# Changes to a helical minibinder for an HxlR-type protein

The starting design was a 76-residue minibinder with two helices, set against a bacterial HTH hxlR-type domain-containing protein. All structures here were modelled, and the effects on binding were predicted from those models rather than measured.

Target sequence: MMNYLARRNLVHNCPLTATWAAIGGKWKMTIIYWLAETPRHFAALRRKLNDVSDGISEKVLTQQLSELVADGIITRRSTGAIPAPVVYSLSEYGNSVLPMLEAVKVWGARHLERTRAASGNAQGEMSCMAVRSLEDGLIIQR

Starting binder sequence: SSSAAEIDKALLFLMDFRSLMMSIIEQAIAELEQQLAENGDDPEVRELIATHEGMYDAAQDNRDEYLARYERRQAA

Predicted starting complex, target first:
Amino acid sequence: MMNYLARRNLVHNCPLTATWAAIGGKWKMTIIYWLAETPRHFAALRRKLNDVSDGISEKVLTQQLSELVADGIITRRSTGAIPAPVVYSLSEYGNSVLPMLEAVKVWGARHLERTRAASGNAQGEMSCMAVRSLEDGLIIQR
Amino acid sequence: SSSAAEIDKALLFLMDFRSLMMSIIEQAIAELEQQLAENGDDPEVRELIATHEGMYDAAQDNRDEYLARYERRQAA
Repeated sequence: MMNYLARRNLVHNCPLTATWAAIGGKWKMTIIYWLAETPRHFAALRRKLNDVSDGISEKVLTQQLSELVADGIITRRSTGAIPAPVVYSLSEYGNSVLPMLEAVKVWGARHLERTRAASGNAQGEMSCMAVRSLEDGLIIQR
Repeated sequence: SSSAAEIDKALLFLMDFRSLMMSIIEQAIAELEQQLAENGDDPEVRELIATHEGMYDAAQDNRDEYLARYERRQAA
């Protein structure tokens, strides 16, 4: 039986809470998403963030990137040229984030296929709360 | 620059992430509430619940912003 101190430590040091503290803020997952596609310099990354939001200031983006570098999720590299624009990339550790999320989506898509195949009735359908269906509900990566 | 398809794909991904985050936060709150029920009142546990409720609300707001943006793009 888990003692009181072990239960308090589990609550205080919950791995899921640590995950959301690290990547659950307004900007950090979006930064990770666009850097997973390709390394980018600051202005290019800012334009990508602005394509999906009301926009991020340069000051806020600088702070977000600094925190992600400090957490080891992204790396910053100077190109050495003059002027020497800085390029941001996912680290090896940061590259683990999106595959974890995709595994959840793949499993969910498989479950929806089983539910649809078993249903002879419209009541068997389950939809994602966050997304209106474009076709059959969940958007599935290859 | 991002294509229309790239923007829509990113918005759908960001919405899915927030929905997953909300679901997991709800489970964490349920576990904390169970701790209060089993062990009695604890101010630190109540503070953790309030923190998680704030994270849930922020995730919901972000999801709703992405959804609204996605819907405006489909209507155009």

Helix 1 made most of the contacts. The binder's A10, L11, F13, L14, F17 and M21 lay along a largely hydrophobic target surface that included W20, I23, M29, Y33, W34, V52 and L101. Binder E6 formed a salt bridge with target K48, and binder R18 hydrogen-bonded to the backbone of the target's G24–K26. From helix 2, H52 reached target T17 and R69 paired with target D54.

Each step made changes to the best binder so far, called the reference, and was compared with it.

Step 1. With I7→T and K9→N, the model predicted an improvement in binding. T7 rested against target D51 as the isoleucine had, perhaps a more suitable neighbour for an acid because it is polar. N9, like the lysine, only grazed target Y33. The binder shifted, and its E65 gained a salt bridge to target K26. Both changes were carried forward, their separate effects unknown.

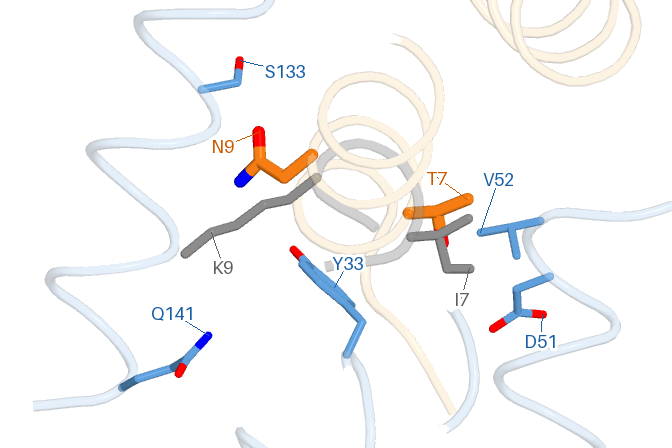
K9→N and I7→T with target Y33, D51 and V52; old side chains are gray, new ones orange and target residues blue. These views use one predicted model apiece and draw its polar contacts as dashes; the discussion ignores those that don't recur across predictions.

Step 2. The M15→I, I24→L, Q60→R variant was predicted to gain affinity. L24 stayed against target L16 but gave up target W20 as the binder shifted. Positions 15 and 60 had no lasting contact before or after, so the contacts did not explain the gain. All three changes entered the reference.

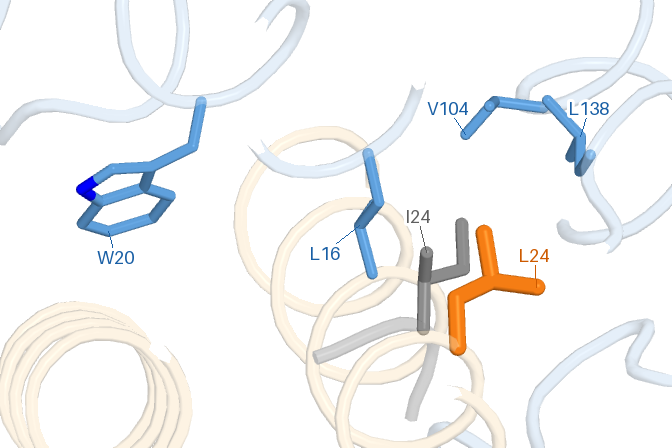
I24→L with target L16, W20, V104 and L138.

Step 3. Due to L12→F and L24→R, the modelled interaction was severely undermined. The variant could not be placed reliably on the target. L12 had made no regular contact, whereas L24 had leaned on target L16. A charged arginine on that hydrophobic spot was a likely cause, though not tested alone. Neither change was kept.

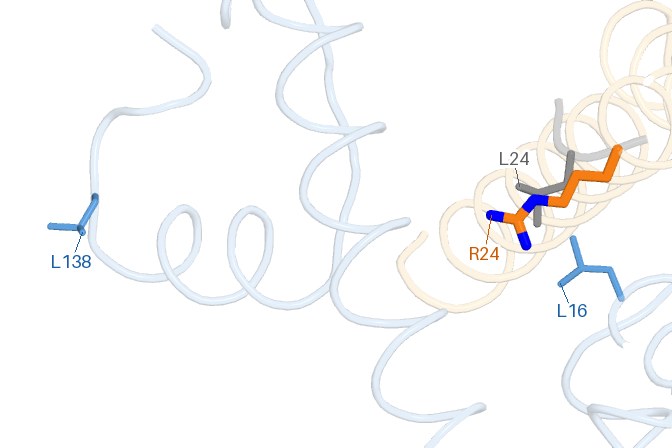
L24→R with target L16 and L138.

Step 4. The predicted outcome of F13→D and S19→D was a large loss of binding. No dependable complex emerged. F13 had packed against target M29 and Y33, while S19 had no stable partner. Replacing the ring with a short acid probably removed packing and put charge on a nonpolar surface. The reference stood.

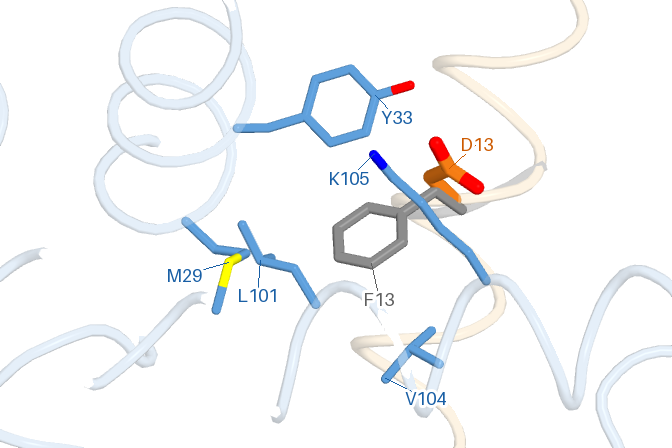
F13→D, laid onto the earlier pose, with target M29, Y33 and L101.

Step 5. Carrying Q27→M and N62→E, the binder underperformed the reference in predicted binding. Position 27 stayed clear of the target. E62 kept the asparagine's contact with target K26 and added a salt bridge, but the binder moved and its S2 lost hydrogen bonds to target K48 and D51. The new charge pair may not have repaid that loss. Both changes were dropped.

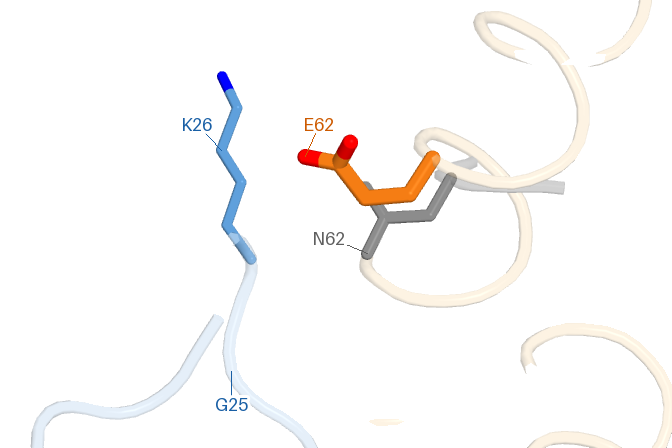
N62→E with target G25 and K26.

Step 6. Had the binder taken on A10→Y and A59→T, the expected result would have been a steep loss of binding. Its placement became uncertain. A10 had sat against target Y33 and W34, and A59 against target W20. Alanines lying against aromatic rings often have little room to spare, so either larger side chain could have held the surfaces apart. Both alanines stayed.

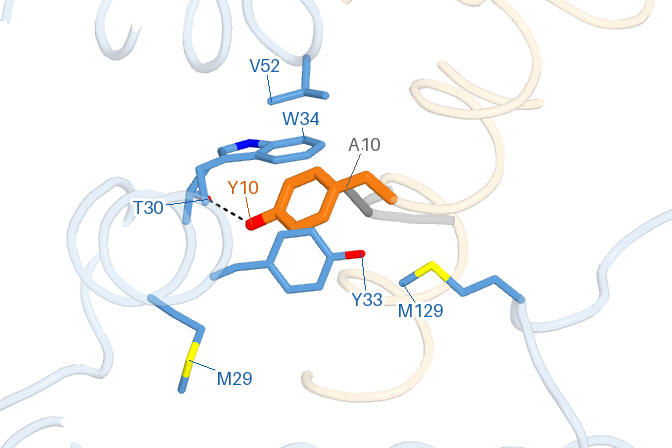
A10→Y with target Y33, W34 and V52.

Step 7. The A10→G, E31→R variant was predicted to lose much of its affinity. It had no convincing position on the target. E31 had lacked a regular contact, while glycine removed the methyl group that met target Y33 and W34 and may have loosened the helix. With step 6, this suggested that alanine was the right size there, although both tests included a second change. The variant was set aside.

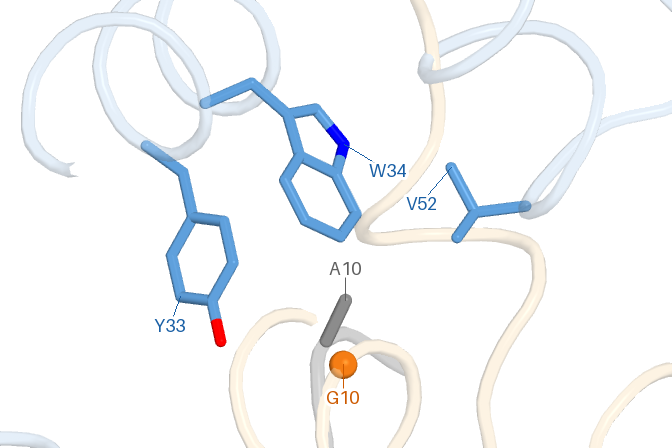
A10→G, laid onto the earlier pose, with target Y33, W34 and V52.

Step 8. With E31→Q and R72→T, the modelled interaction was essentially undisturbed in strength. Neither position engaged the target before or after. A shift brought binder L12 onto target V131 and broke a hydrogen bond from binder Y66 to target T30. The reference was retained.

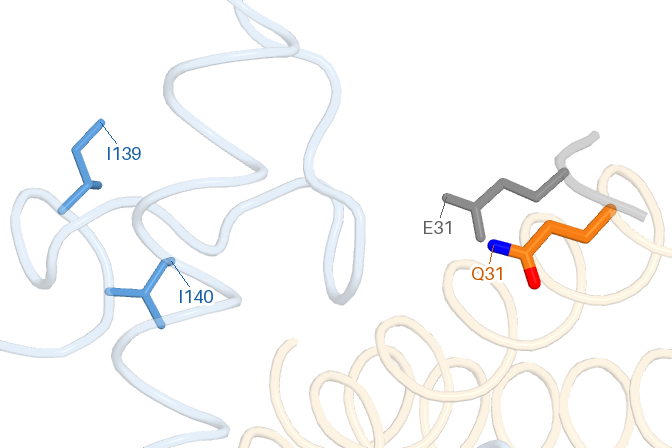
E31→Q with target I139 and I140.

Step 9. The computed outcome of S1→R and M21→V was a loss of binding. Position 1 barely met the target in either form. M21 had spanned target L16 and W20, but the shorter valine reached only W20. That lost reach may have outweighed the contacts that binder L12 and D16 gained with target C128 and M129. Neither change was adopted.

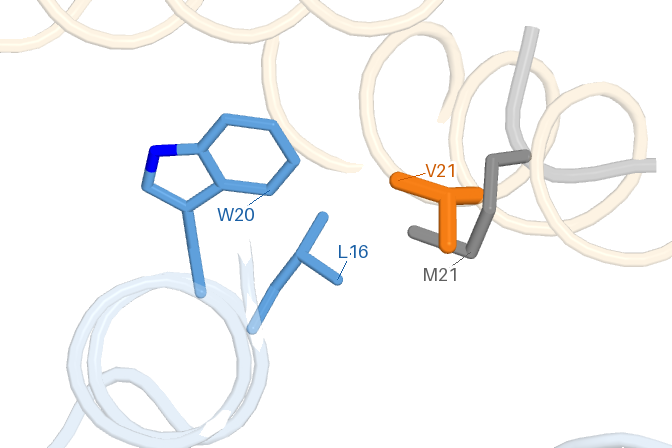
M21→V with target L16 and W20.

Step 10. The binder bearing I15→D and S23→R fell far below the reference in predicted binding. No trustworthy arrangement was found. I15 had had no consistent partner and S23 had only brushed target A130, so lost contacts offered little explanation. Both changes were discarded.

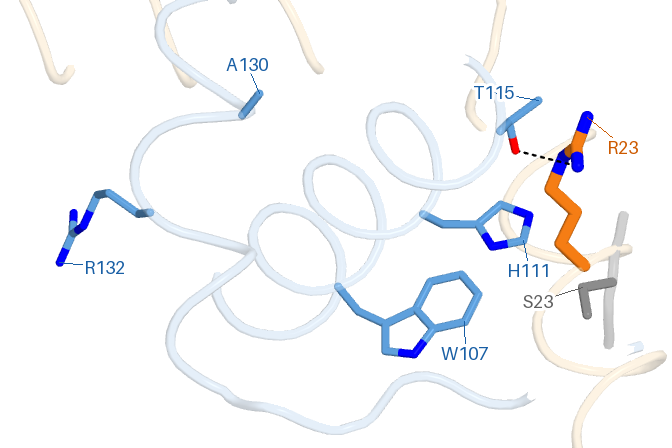
S23→R with target W107, H111, A130 and R132.

Step 11. When the binder took on R18→N and H52→L, the predicted result was an improvement in binding. N18 gave up the arginine's hydrogen bonds to the target's G24–K26 backbone and only skimmed target W20. L52 exchanged a hydrogen bond to target T17 for packing on target L16. Helix 2 also gained contacts as the binder shifted: L48 met target C14, M55 met target T17, and N62 hydrogen-bonded to the backbone of target G25. This broader fit plausibly outweighed the lost bonds, and the pair joined the reference.

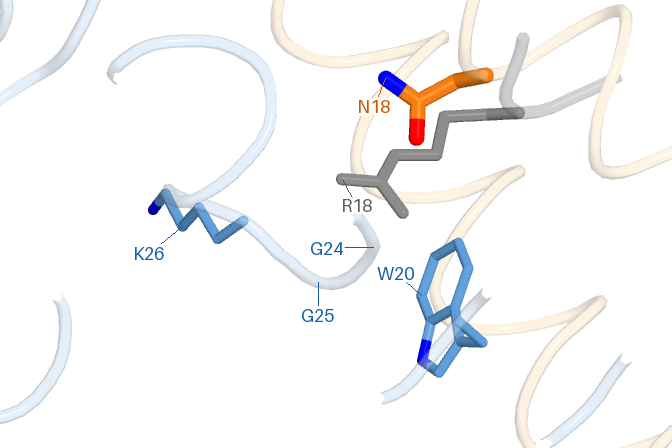
R18→N with target W20, G24, G25 and K26.

Step 12. The S2→E, Y56→G variant was expected to keep about the affinity of the reference. Position 2 had no persistent contact in either model. Glycine lost the tyrosine's packing on target I140, which suggested that this contact near the target's C-terminus mattered little. The reference was unchanged.

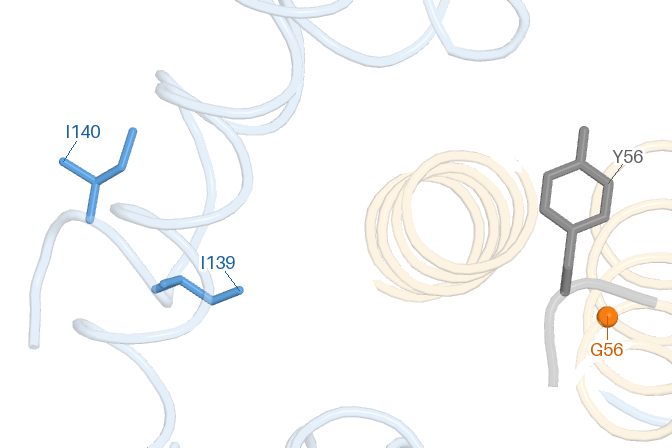
Y56→G with target I139 and I140.

Step 13. Due to L14→A, I25→T and L52→Q, the predicted interaction was greatly weakened. The model gave no reliable placement. L14 had packed against target M29, T30 and V52, and both I25 and L52 against target L16. Each change made a hydrophobic contact smaller or more polar, so any could have contributed. None was kept.

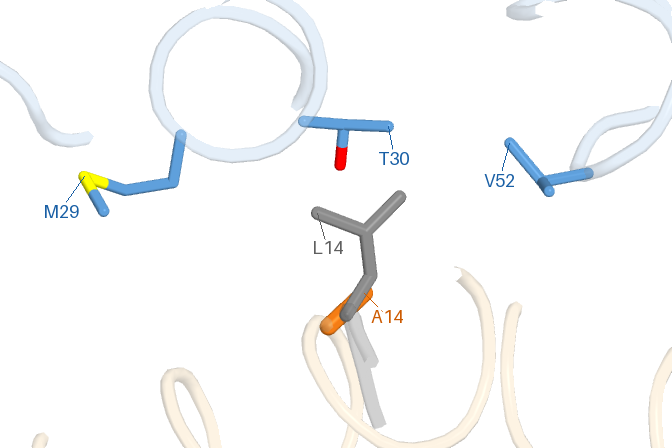
L14→A with target M29, T30 and V52.

Step 14. The outcome of E6→V and E33→K was a large predicted loss of binding. The complex was no longer well defined. E6 had rested on target W34 and paired with target K48, despite the like charge of target E37 nearby. Valine could not make that salt bridge, a plausible cause, though E33 might have mattered without touching the target. Both glutamates remained.

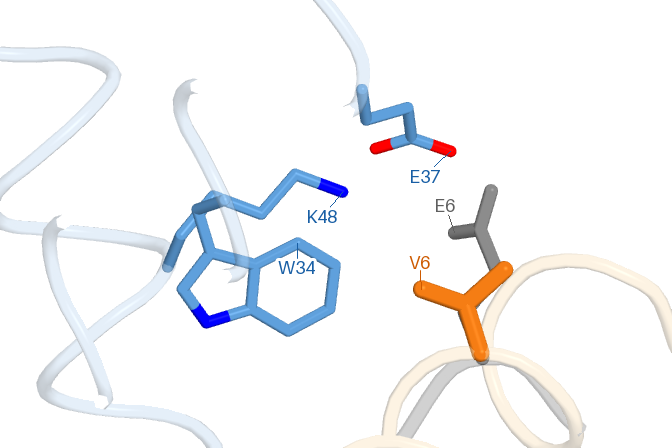
E6→V, laid onto the earlier pose, with target W34, E37 and K48.

Step 15. With F13→Y and M55→L, the binder trailed the reference in computed binding. Y13 kept target Y33, reached target L98, L101 and K105, and hydrogen-bonded to the L98 backbone, but lost target M29. L55 held target T17 and W20 but lost target L16. The new contacts apparently did not compensate for leaving those hydrophobic partners. The pair was dropped.

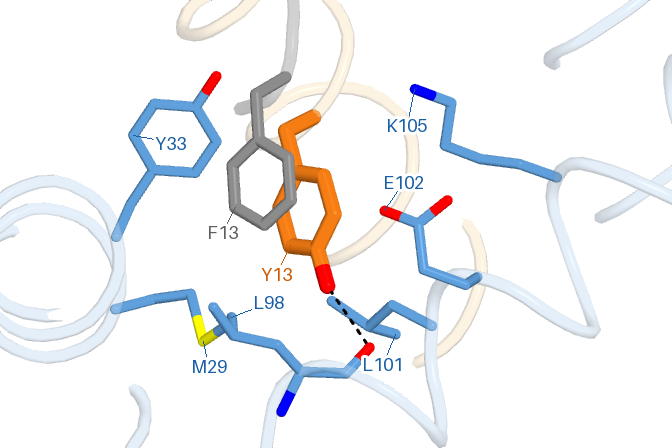
F13→Y with target M29, Y33, L98, L101 and K105.

Step 16. On taking E44→D and T51→H, the binder showed a predicted improvement in binding. E44 had only grazed target R7 and L10, whereas D44 settled against L10. The larger H51 packed on target V11 and T17, which threonine had scarcely reached. Firmer seating of helix 2 was a likely reason, and both changes were carried forward.

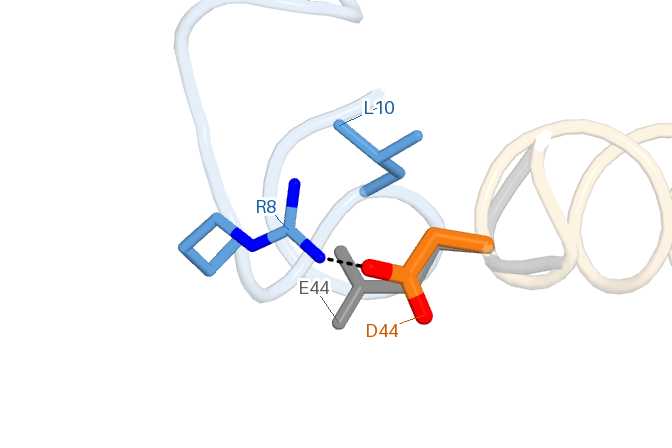
E44→D, with the old binder laid onto the new pose, beside target R8 and L10.

Step 17. The Q35→K, Y66→F variant roughly kept the predicted affinity of the reference. Position 35 remained out of contact. Lacking the hydroxyl, F66 lost the hydrogen bond to the backbone of target K26 and only brushed target K26, T30 and V52. That bond therefore seemed dispensable. The reference stayed as it was.

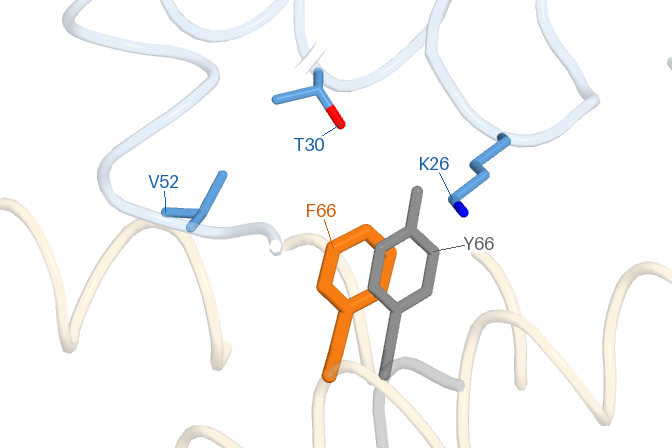
Y66→F with target K26, T30 and V52.

Step 18. Due to F17→I and Q35→P, the modelled interaction was badly undermined. F17 had packed on target I23 and M29, whereas I17 met target L101 instead. P35 made no contact, but proline could have distorted helix 1. As the binder shifted, its L48 lost target L10 and its M55 lost target L16 and T17. Either change could have been responsible, and neither was kept.

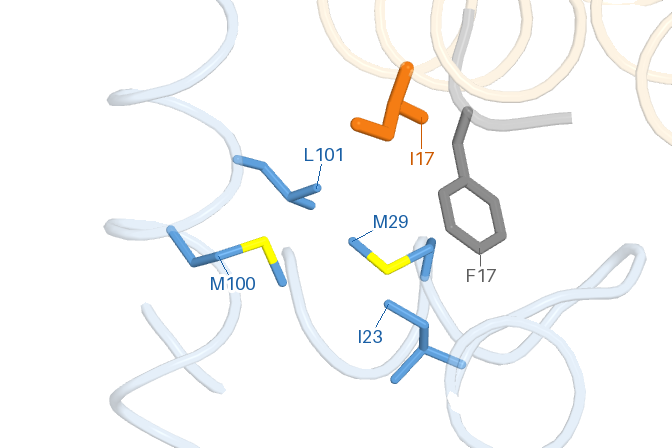
F17→I with target I23, M29 and L101.

Step 19. The predicted outcome of I25→D and Y66→N was a large loss of binding. The binder adopted a different pose altogether. Position 25 went from grazing target L16 to a salt bridge with target R76, and position 66 from bonding with the target's K26 backbone to brushing target L5. Given step 17, the lost hydrogen bond alone seemed an unlikely cause. A charge near the hydrophobic patch or removal of the ring may have mattered more. The variant was not adopted.

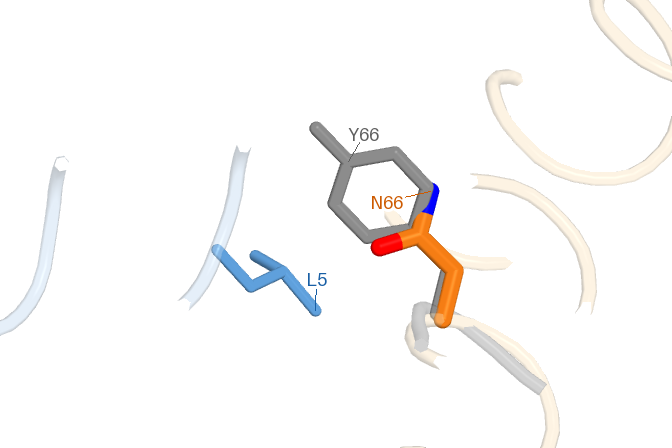
Y66→N, with the old binder laid onto the new pose, beside target L5.

The best design overall came from step 16 and carried I7→T, K9→N, M15→I, R18→N, I24→L, E44→D, T51→H, H52→L and Q60→R. It was predicted to bind far better than the starting design, and its interface was modelled with confidence.

Final binder sequence: SSSAAETDNALLFLIDFNSLMMSLIEQAIAELEQQLAENGDDPDVRELIAHLEGMYDAARDNRDEYLARYERRQAA

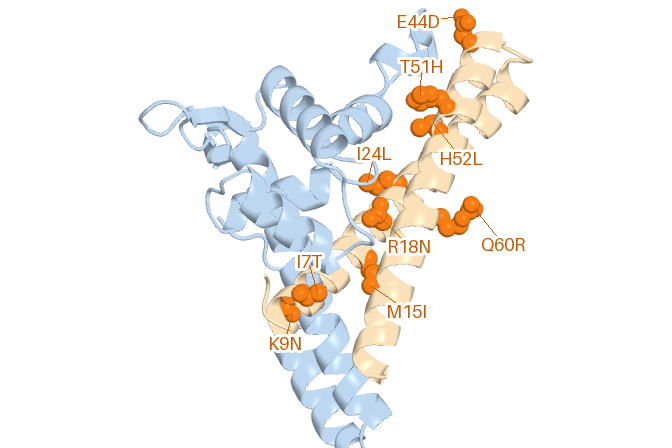
The final complex, with the target pale blue, the binder pale orange and side chains that differ from the start as orange spheres.

For this target, the predictions favored a continuous hydrophobic face on binder helix 1, though changes always came in groups and single-position preferences remained inferences. That face had a small alanine at 10 against target Y33 and W34, phenylalanines at 13 and 17 and leucine at 14 around target M29, methionine at 21 on target W20, and leucine at 24 on target L16. They also favored a closely seated helix 2, with D44, L48, H51, M55 and a small A59 along the target's L10–W20 stretch. Polar contacts bordered this core, notably binder E6 with target K48, N62 with the target's G25 backbone, E65 with target K26 and R69 with target D54.

The predictions disfavored variants that put charge on the hydrophobic face, shortened its large side chains, resized its alanines, removed the acid at 6 or placed proline in a helix. An added salt bridge or hydrogen bond did not ensure a predicted gain, and preserving the packing around target L16, W20, M29 and Y33 appeared to matter more.